# Editing a nanobody against a Hirschia response regulator receiver protein

Target, a response regulator receiver protein from Hirschia: MVIDNAQKSRARNPSILVVDDHANISKLVEAYIIKAGLSHIRIQHADCLEIACLKIESDTPDLILLDNLLPPHFDFRQSIKELDGAFSGPIILFSSEIPINIGEEDADQRLAAIISKDDISSKNFIETIQQQISI

Starting nanobody, numbered sequentially: QVKLEESGGGLVQAGGSLRLSCAASGRTSGINIVGWFRQTPGKERELVAAIGVISDLIHYADSVKGRFTISRDNAKSTVYLQMNSLKPEDTAVYYCAARDRSRGKFYWGPGTQVTVSS

Structure prediction before any mutation:
Amino acid sequence: MVIDNAQKSRARNPSILVVDDHANISKLVEAYIIKAGLSHIRIQHADCLEIACLKIESDTPDLILLDNLLPPHFDFRQSIKELDGAFSGPIILFSSEIPINIGEEDADQRLAAIISKDDISSKNFIETIQQQISI
Amino acid sequence: QVKLEESGGGLVQAGGSLRLSCAASGRTSGINIVGWFRQTPGKERELVAAIGVISDLIHYADSVKGRFTISRDNAKSTVYLQMNSLKPEDTAVYYCAARDRSRGKFYWGPGTQVTVSS
């Protein structure tokens, strides 16, 4: 192995891509990540799936936070279909309202976790992020 | 299957302008979006601008808003990036890339060097 003497190989700083048509959501996520002492985590934003796929191609994130309503889609499951060809890492549904029928469809199994946007200030939000990202 | 070729790069003084072209050939019918990326040595590629092929989508990185304009000519299968008010920090290799949504695949051009001297 070329790197045998690099026993502590440093992973590049992990990144989160926030896919949400409201740009202020990614800024809010960044603020709470910084407040939790995790400022090494890079935050990216895409306001639609087409831009998300371009950003995944240029700089693959370690985690996606995906909004439920992402026009023209009315349901995160449609967004999952488009992301599956581009991204194989963890996806967290990050929504103002949690869909009532979660768990009933195959696409729901793609989600690593579900977080309400109302819980962004909670320790559960940070703990869930840390569970999905190797630091 | 899809070949992309950039042109229009070169050396320019700060404050100047360049127009990049990305010409596509081959089986382009599945292409839904074209993006311009740039890369300096030792850094990751940065998305600079993107344009939808069949949609009205246009996107710019914050660092280029108001200075760069992306456009397309579908009859020529060509996407353009007009770069005005160029700064030394715009110096990079510029790549175009196209995404075929139906195949989930990206096609990349070989890149064109843009050098902005102060």
């Amino acid at each position: 192995m070329v790197i045998d003497n690099a026993q502590k190989s440093r992973a590049r700083n992990p990144s989160i891509l926030v896919v949400d048509d409201h740009a202020n959501i990614s800024k809010l996520v960044e603020a709470y990540i910084i407040k939790a002492g995790l400022s090494h985590i890079r935050i990216q934003h895409a306001d639609c799936l087409e831009i998300a796929c371009l950003k995944i191609e240029s700089d693959t994130p370690d985690l996606i936070l995906l909004d439920n309503l992402l026009p023209p889609h009315f349901d995160f499951r449609q967004s999952i279909k488009e992301l599956d060809g581009a991204f194989s890492g963890p996806i967290i549904l990050f929504s103002s309202e949690i869909p009532i029928n979660i768990g009933e469809e195959d696409a729901d199994q793609r989600l690593a976790a579900i977080i309400s946007k109302d819980d962004i200030s909670s320790k559960n939000f940070i703990e869930t992020i840390q569970q999905q990202i190797s630091i | 299957q899809v070949k992309l070729e950039e042109s229009g790069g070169g050396l320019v003084q700060a404050g100047g302008s360049l127009r990049l072209s990305c010409a596509a050939s081959g089986r382009t019918s599945g292409i839904n979006i074209v993006g311009w990326f740039r890369q300096t040595p030792g850094k990751e590629r940065e998305l600079v601008a993107a344009i939808g092929v069949i949609s009205d989508l246009i996107h710019y990185a914050d660092s280029v808003k108001g200075r760069f304009t992306i456009s397309r000519d579908n009859a020529k299968s060509t996407v353009y990036l007009q770069m005005n008010s160029l700064k030394p920090e715009d110096t990079a290799v510029y790549y175009c890339a196209a995404r075929d949504r139906s195949r989930g695949k990206f096609y990349w051009g070989p890149g064109t060097q843009v050098t902005v001297s102060s």

All structures and binding outcomes here are computed predictions, with nothing measured in an assay.

## Arg103 to Ser, Gly104 to Lys

Neither of these binder CDR3 residues touches the target steadily. Which way does editing them move binding?

Prediction: upward, and this mutant becomes the working design. Ser103 makes no steady contact, but Lys104 hydrogen bonds to the backbone of target Lys81 and Asp84. Its long side chain probably helps by reaching a surface that glycine cannot.

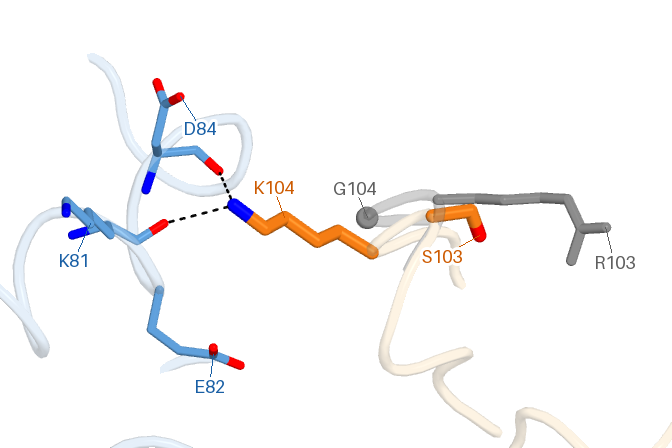
Gly104 to Lys and Arg103 to Ser near target Lys81, Glu82 and Asp84, with old side chains gray, new ones orange and target residues blue. The close-ups each come from a single predicted structure, whose polar contacts are dashed; the text follows the consensus of the predictions, so the two can differ.

## Ala50 to Ser, His59 to Leu, Arg99 to Lys

In CDR2, Ala50 grazes target Ile51 and Leu54, and His59 rests on Ile51. In CDR3, Arg99 lies against target Cys53. Do these edits push affinity up or down?

Prediction: far down. The model cannot place the mutant reliably, so no contacts single out a cause.

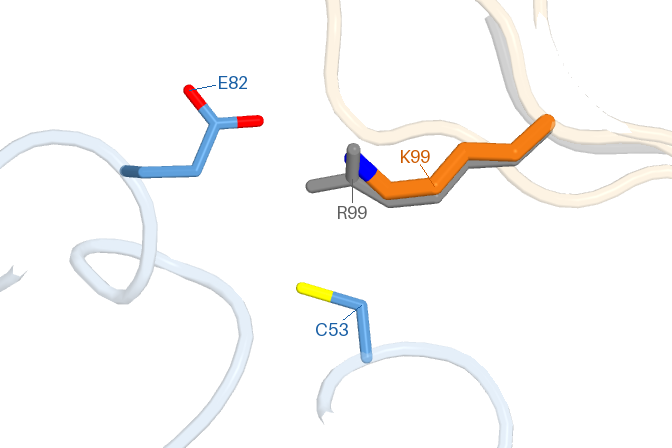
Arg99 to Lys, overlaid on the earlier pose, near target Cys53 and Glu82.

## Leu57 to Val, Arg99 to Asn, Phe106 to Ile

Leu57 in CDR2 touches target Cys48 and Ile51, Arg99 meets Cys53, and Phe106 in CDR3 covers Leu54 and Glu57. Do the edits hurt binding?

Prediction: yes, badly. No dependable pose emerges. All three side chains shrink, perhaps losing their reach to the target helix.

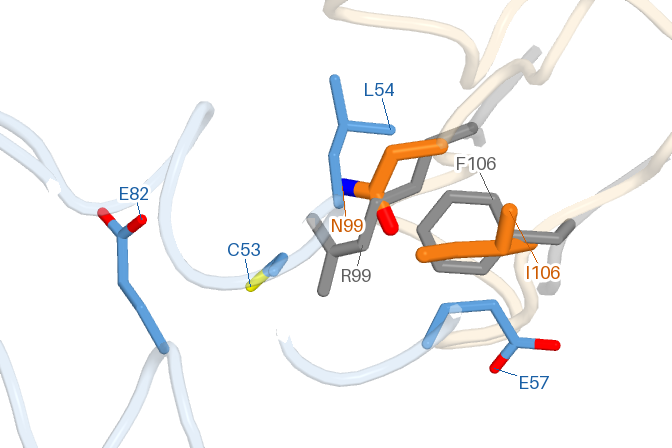
Phe106 to Ile and Arg99 to Asn near target Cys53, Leu54, Glu57 and Glu82.

## Ile33 to Tyr, Arg99 to Tyr, Phe106 to Trp

Ile33 in CDR1 sits against target Glu50 and Leu54, while Arg99 and Phe106 contact Cys53, Leu54 and Glu57. Are these aromatic replacements tolerated?

Prediction: no, much affinity is lost. The pose is uncertain, and three bulky rings may crowd the helix.

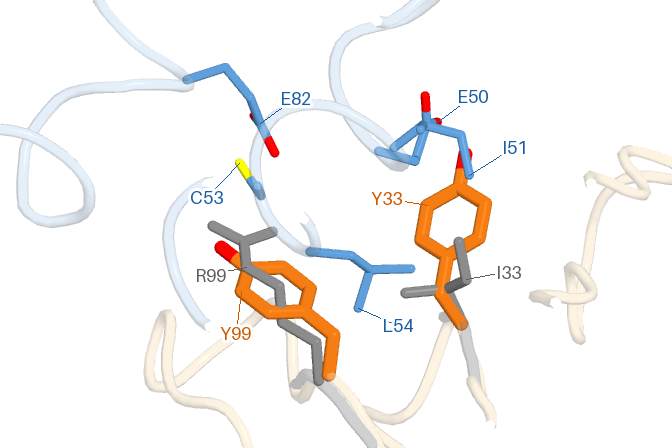
Ile33 to Tyr and Arg99 to Tyr, overlaid on the earlier pose, near target Glu50, Cys53 and Leu54.

## Ile33 to Ala, Leu57 to Thr, Phe106 to Ile

The original residues line one target helix: Ile33 at Glu50 and Leu54, Leu57 at Cys48 and Ile51, and Phe106 at Leu54 and Glu57. In which direction does binding change?

Prediction: sharply downward. The replacements keep those partners, and Thr57 adds target Asp47. Binder Ile54 and Ser55 also gain contacts, but framework Trp108 loses its hydrogen bond to target Glu57. That loss and thinner packing may outweigh the gains.

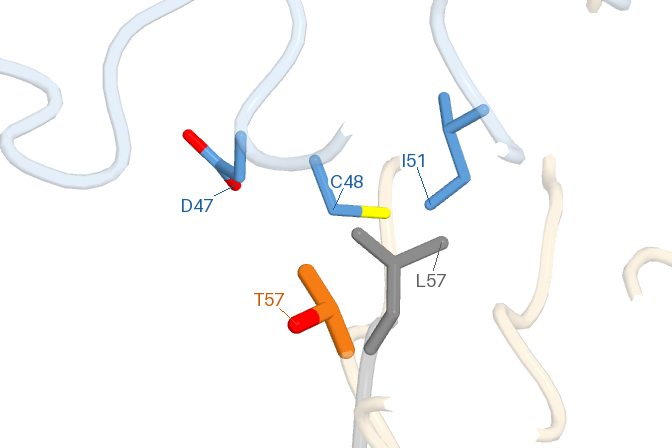
Leu57 to Thr, with the old binder overlaid on the new pose, near target Asp47, Cys48 and Ile51.

## Leu57 to Tyr, Phe106 to Leu

Leu57 leans on target Cys48 and Ile51, and Phe106 on Leu54 and Glu57. Would you expect affinity to rise or fall?

Prediction: it falls steeply. Without a trustworthy pose, neither edit can be blamed individually.

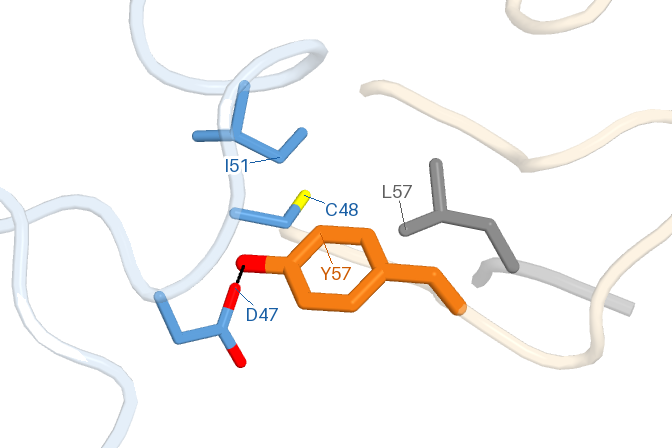
Leu57 to Tyr near target Asp47, Cys48 and Ile51.

## Ile33 to Arg, Lys104 to Asp

Ile33 contacts target Glu50 and Leu54, and Lys104 bonds to the backbone of Lys81 and Asp84. Does binding suffer?

Prediction: yes, severely, and no convincing complex forms. Aspartate cannot donate lysine's hydrogen bonds and may be repelled by this acidic region. Arginine may also fit poorly against target Leu54.

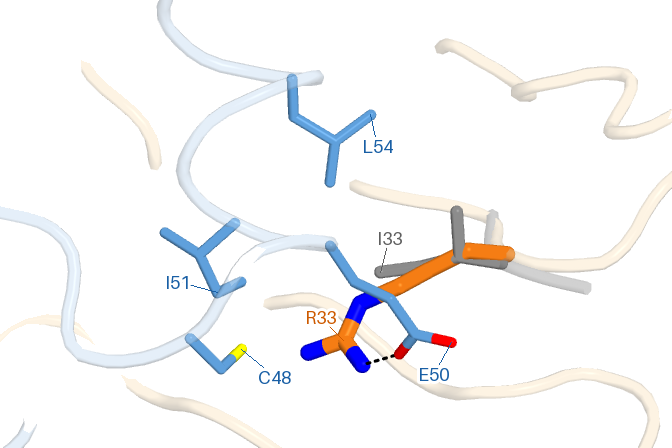
Ile33 to Arg near target Cys48, Glu50, Ile51 and Leu54.

## His59 to Thr, Phe106 to Asn

His59 rests on target Ile51, and Phe106 on Leu54 and Glu57. Can the binder take these edits without losing affinity?

Prediction: yes, affinity even improves, making this the working design. Thr59 only brushes target Asp47 and Ile51. Asn106 keeps the ring's partners and adds hydrogen bonds to Glu57 and the Cys53 backbone. Its amide probably suits this partly polar spot, although neither edit is tested alone. Meanwhile, binder Ile33 shifts from target Leu54 to Ile51.

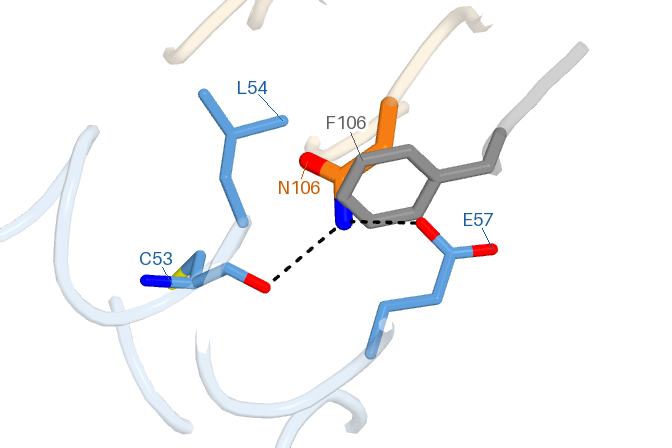
Phe106 to Asn near target Cys53, Leu54 and Glu57.

## Ile33 to Thr, Leu57 to Ala

Ile33 now touches target Glu50 and Ile51, and Leu57 touches Cys48. Which way does binding go?

Prediction: downward. Thr33 retains only Glu50, and Ala57 has no steady partner. Binder Thr59 and Arg99 gain some packing, apparently too little to replace the lost hydrophobic contact.

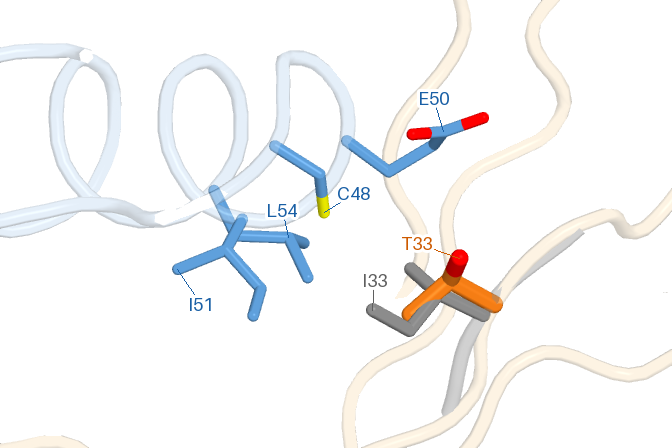
Ile33 to Thr near target Cys48, Glu50, Ile51 and Leu54.

## Ala98 to Leu, Arg99 to Gly

In CDR3, Ala98 skims target Leu54, while Arg99 lies along Glu50 and Cys53. Does affinity go up or down?

Prediction: a long way down, with no reliable placement. Glycine removes a contacting side chain and may loosen the loop, while leucine may lack room.

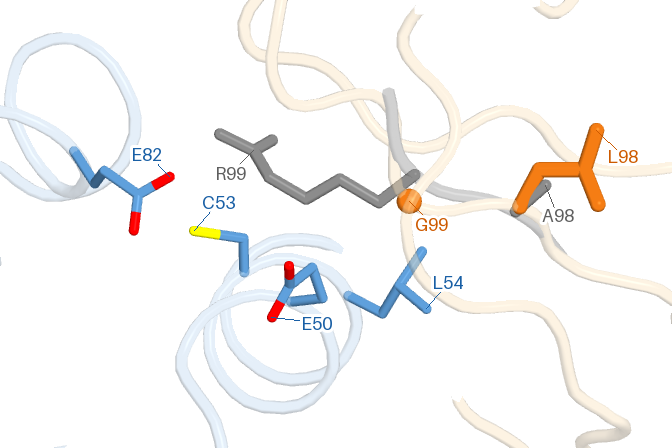
Arg99 to Gly and Ala98 to Leu, overlaid on the earlier pose, near target Glu50, Cys53 and Leu54.

## Ala98 to Gly, Arg99 to Pro, Arg101 to Asn

Ala98 and Arg99 face target Leu54, Glu50 and Cys53. Arg101, also in CDR3, forms salt bridges with target Glu50 and Glu82. Do the edits harm binding?

Prediction: yes, greatly. The pose is unresolved. Adjacent glycine and proline could reshape the loop, besides removing Arg99's packing.

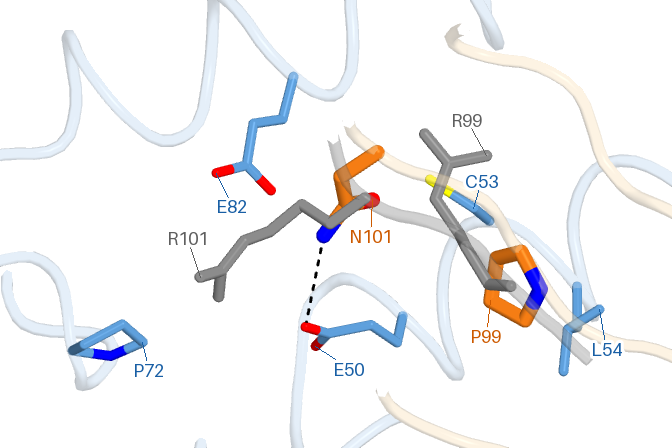
Arg99 to Pro and Arg101 to Asn near target Glu50, Cys53 and Glu82.

## Asn32 to Ser, Arg99 to Tyr, Arg101 to Lys

Asn32 in CDR1 touches target Glu50, Arg99 meets Glu50 and Cys53, and Arg101 pairs with Glu50 and Glu82. Is affinity preserved?

Prediction: no, it drops. Lys101 keeps both salt bridges, and Tyr99 adds target Leu54 and a hydrogen bond to Glu82. However, Ser32 scarcely reaches Glu50, and binder Trp108 leaves target Leu54. With gains and losses mixed, the contacts do not clearly explain the decline.

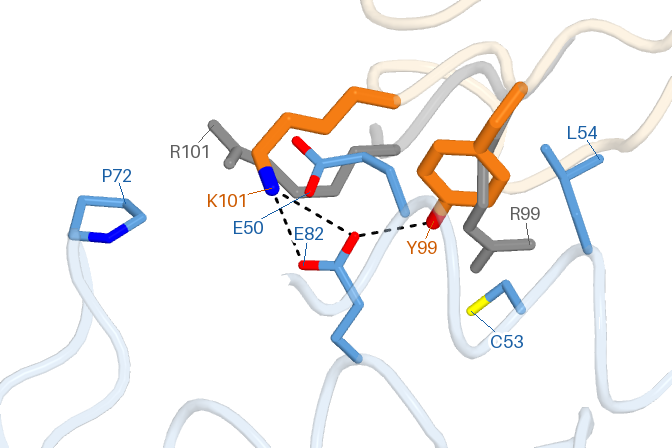
Arg99 to Tyr and Arg101 to Lys near target Glu50, Cys53, Leu54 and Glu82.

## Ala50 to Gly, Leu57 to Lys, Arg99 to Phe

Ala50 sits against target Ile51, Leu57 against Cys48, and Arg99 against Glu50 and Cys53. How does binding respond?

Prediction: it deteriorates drastically, leaving no credible pose. Two hydrophobic side chains and a positive charge near target glutamates disappear, and any of these could matter.

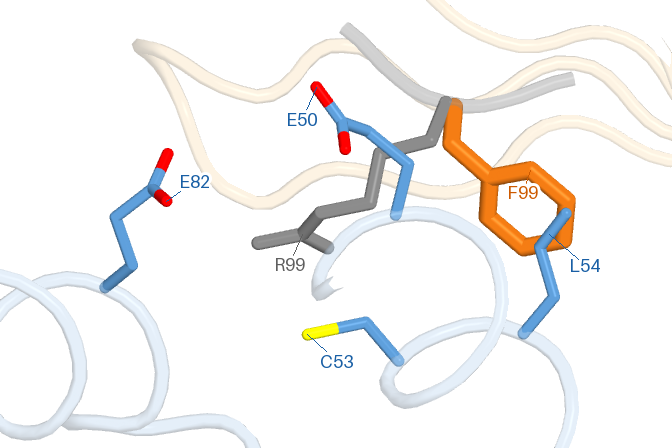
Arg99 to Phe, overlaid on the earlier pose, near target Glu50, Cys53, Leu54 and Glu82.

## Arg101 to His, Asn106 to Tyr

Arg101 bridges target Glu50 and Glu82, while Asn106 bonds to Glu57 and the Cys53 backbone. Is affinity pushed higher or lower?

Prediction: much lower. The model finds no secure pose. Tyrosine probably cannot reproduce the compact amide's bonds, though histidine may contribute to the loss.

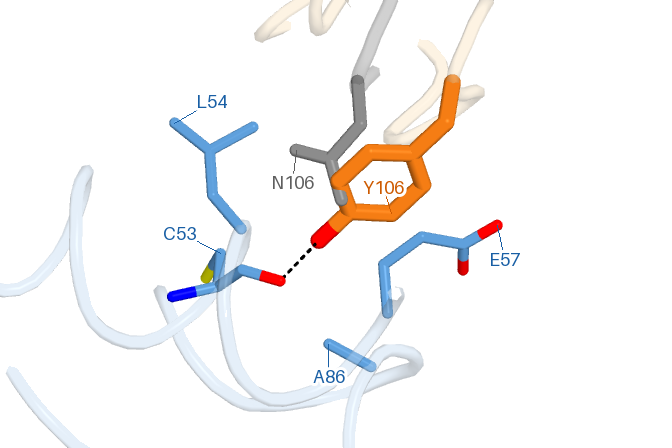
Asn106 to Tyr near target Cys53, Leu54 and Glu57.

## Asn32 to Lys, Ile54 to Thr, Arg101 to Pro

Asn32 touches target Glu50, binder Ile54 in CDR2 has no steady partner, and Arg101 pairs with target Glu50 and Glu82. Do these edits hurt binding?

Prediction: no, they help, and the mutant becomes the working design. Lys32 and Pro101 both rest on Glu50, while Thr54 stays clear. Arg101's salt bridges vanish, as does one between binder Glu44 and target Arg12, but Arg99 pairs with Glu82 in this model. Proline may stiffen CDR3 while lysine supplies charge near Glu50, though their effects cannot be separated.

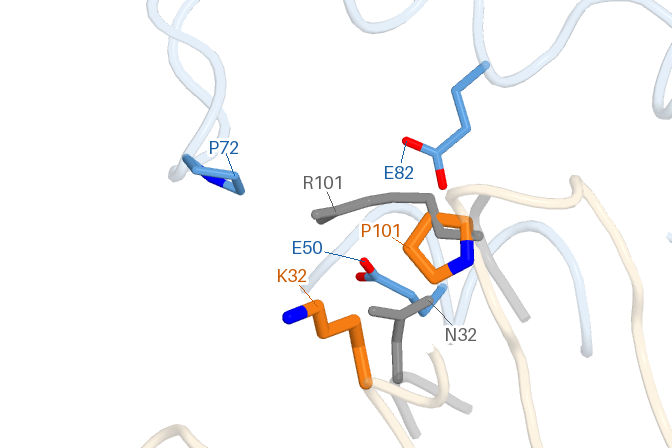
Arg101 to Pro and Asn32 to Lys near target Glu50, Pro72 and Glu82.

## What the target wants from a binder

The best design carries Lys32, Thr54, Thr59, Pro101, Ser103, Lys104 and Asn106. It is modelled with confidence and predicted to bind far better than the start.

Its sequence: QVKLEESGGGLVQAGGSLRLSCAASGRTSGIKIVGWFRQTPGKERELVAAIGVTSDLITYADSVKGRFTISRDNAKSTVYLQMNSLKPEDTAVYYCAARDPSSKKNYWGPGTQVTVSS

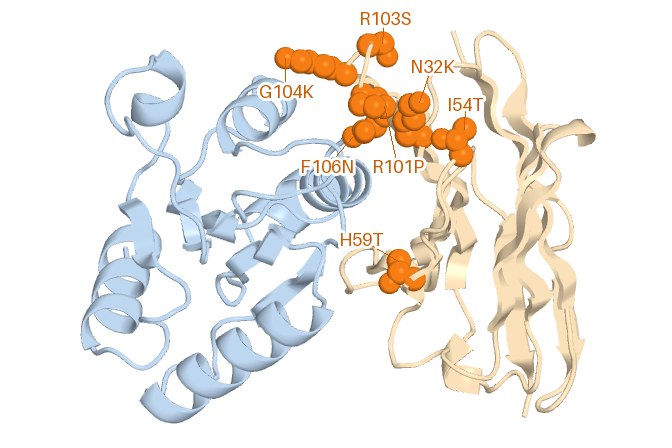
The final complex, target pale blue and binder pale orange, with side chains changed from the start as orange spheres.

The predictions favor hydrophobic cover along the target's Cys48 to Ser58 stretch, supplied by binder Ile33, Ala50 and Leu57 and framework Phe37, Leu47 and Trp108. Around that cover they favor hydrogen bond donors: Asn106 for the target's Cys53 backbone and Glu57, Trp108 also for Glu57, Thr59 for Asp47, and Lys104 for the Lys81 backbone.

Near target Glu50 and Glu82, they favor keeping binder Arg99, which combines packing with positive charge. Position 101 can do without a salt bridge, at least as proline alongside Lys32.

They disfavor mutants that replace Ile33, Leu57 or Arg99, put an acid at 104, or introduce a hydrophobic or aromatic residue at 106. Because edits always come in groups, these preferences are inferences about each position.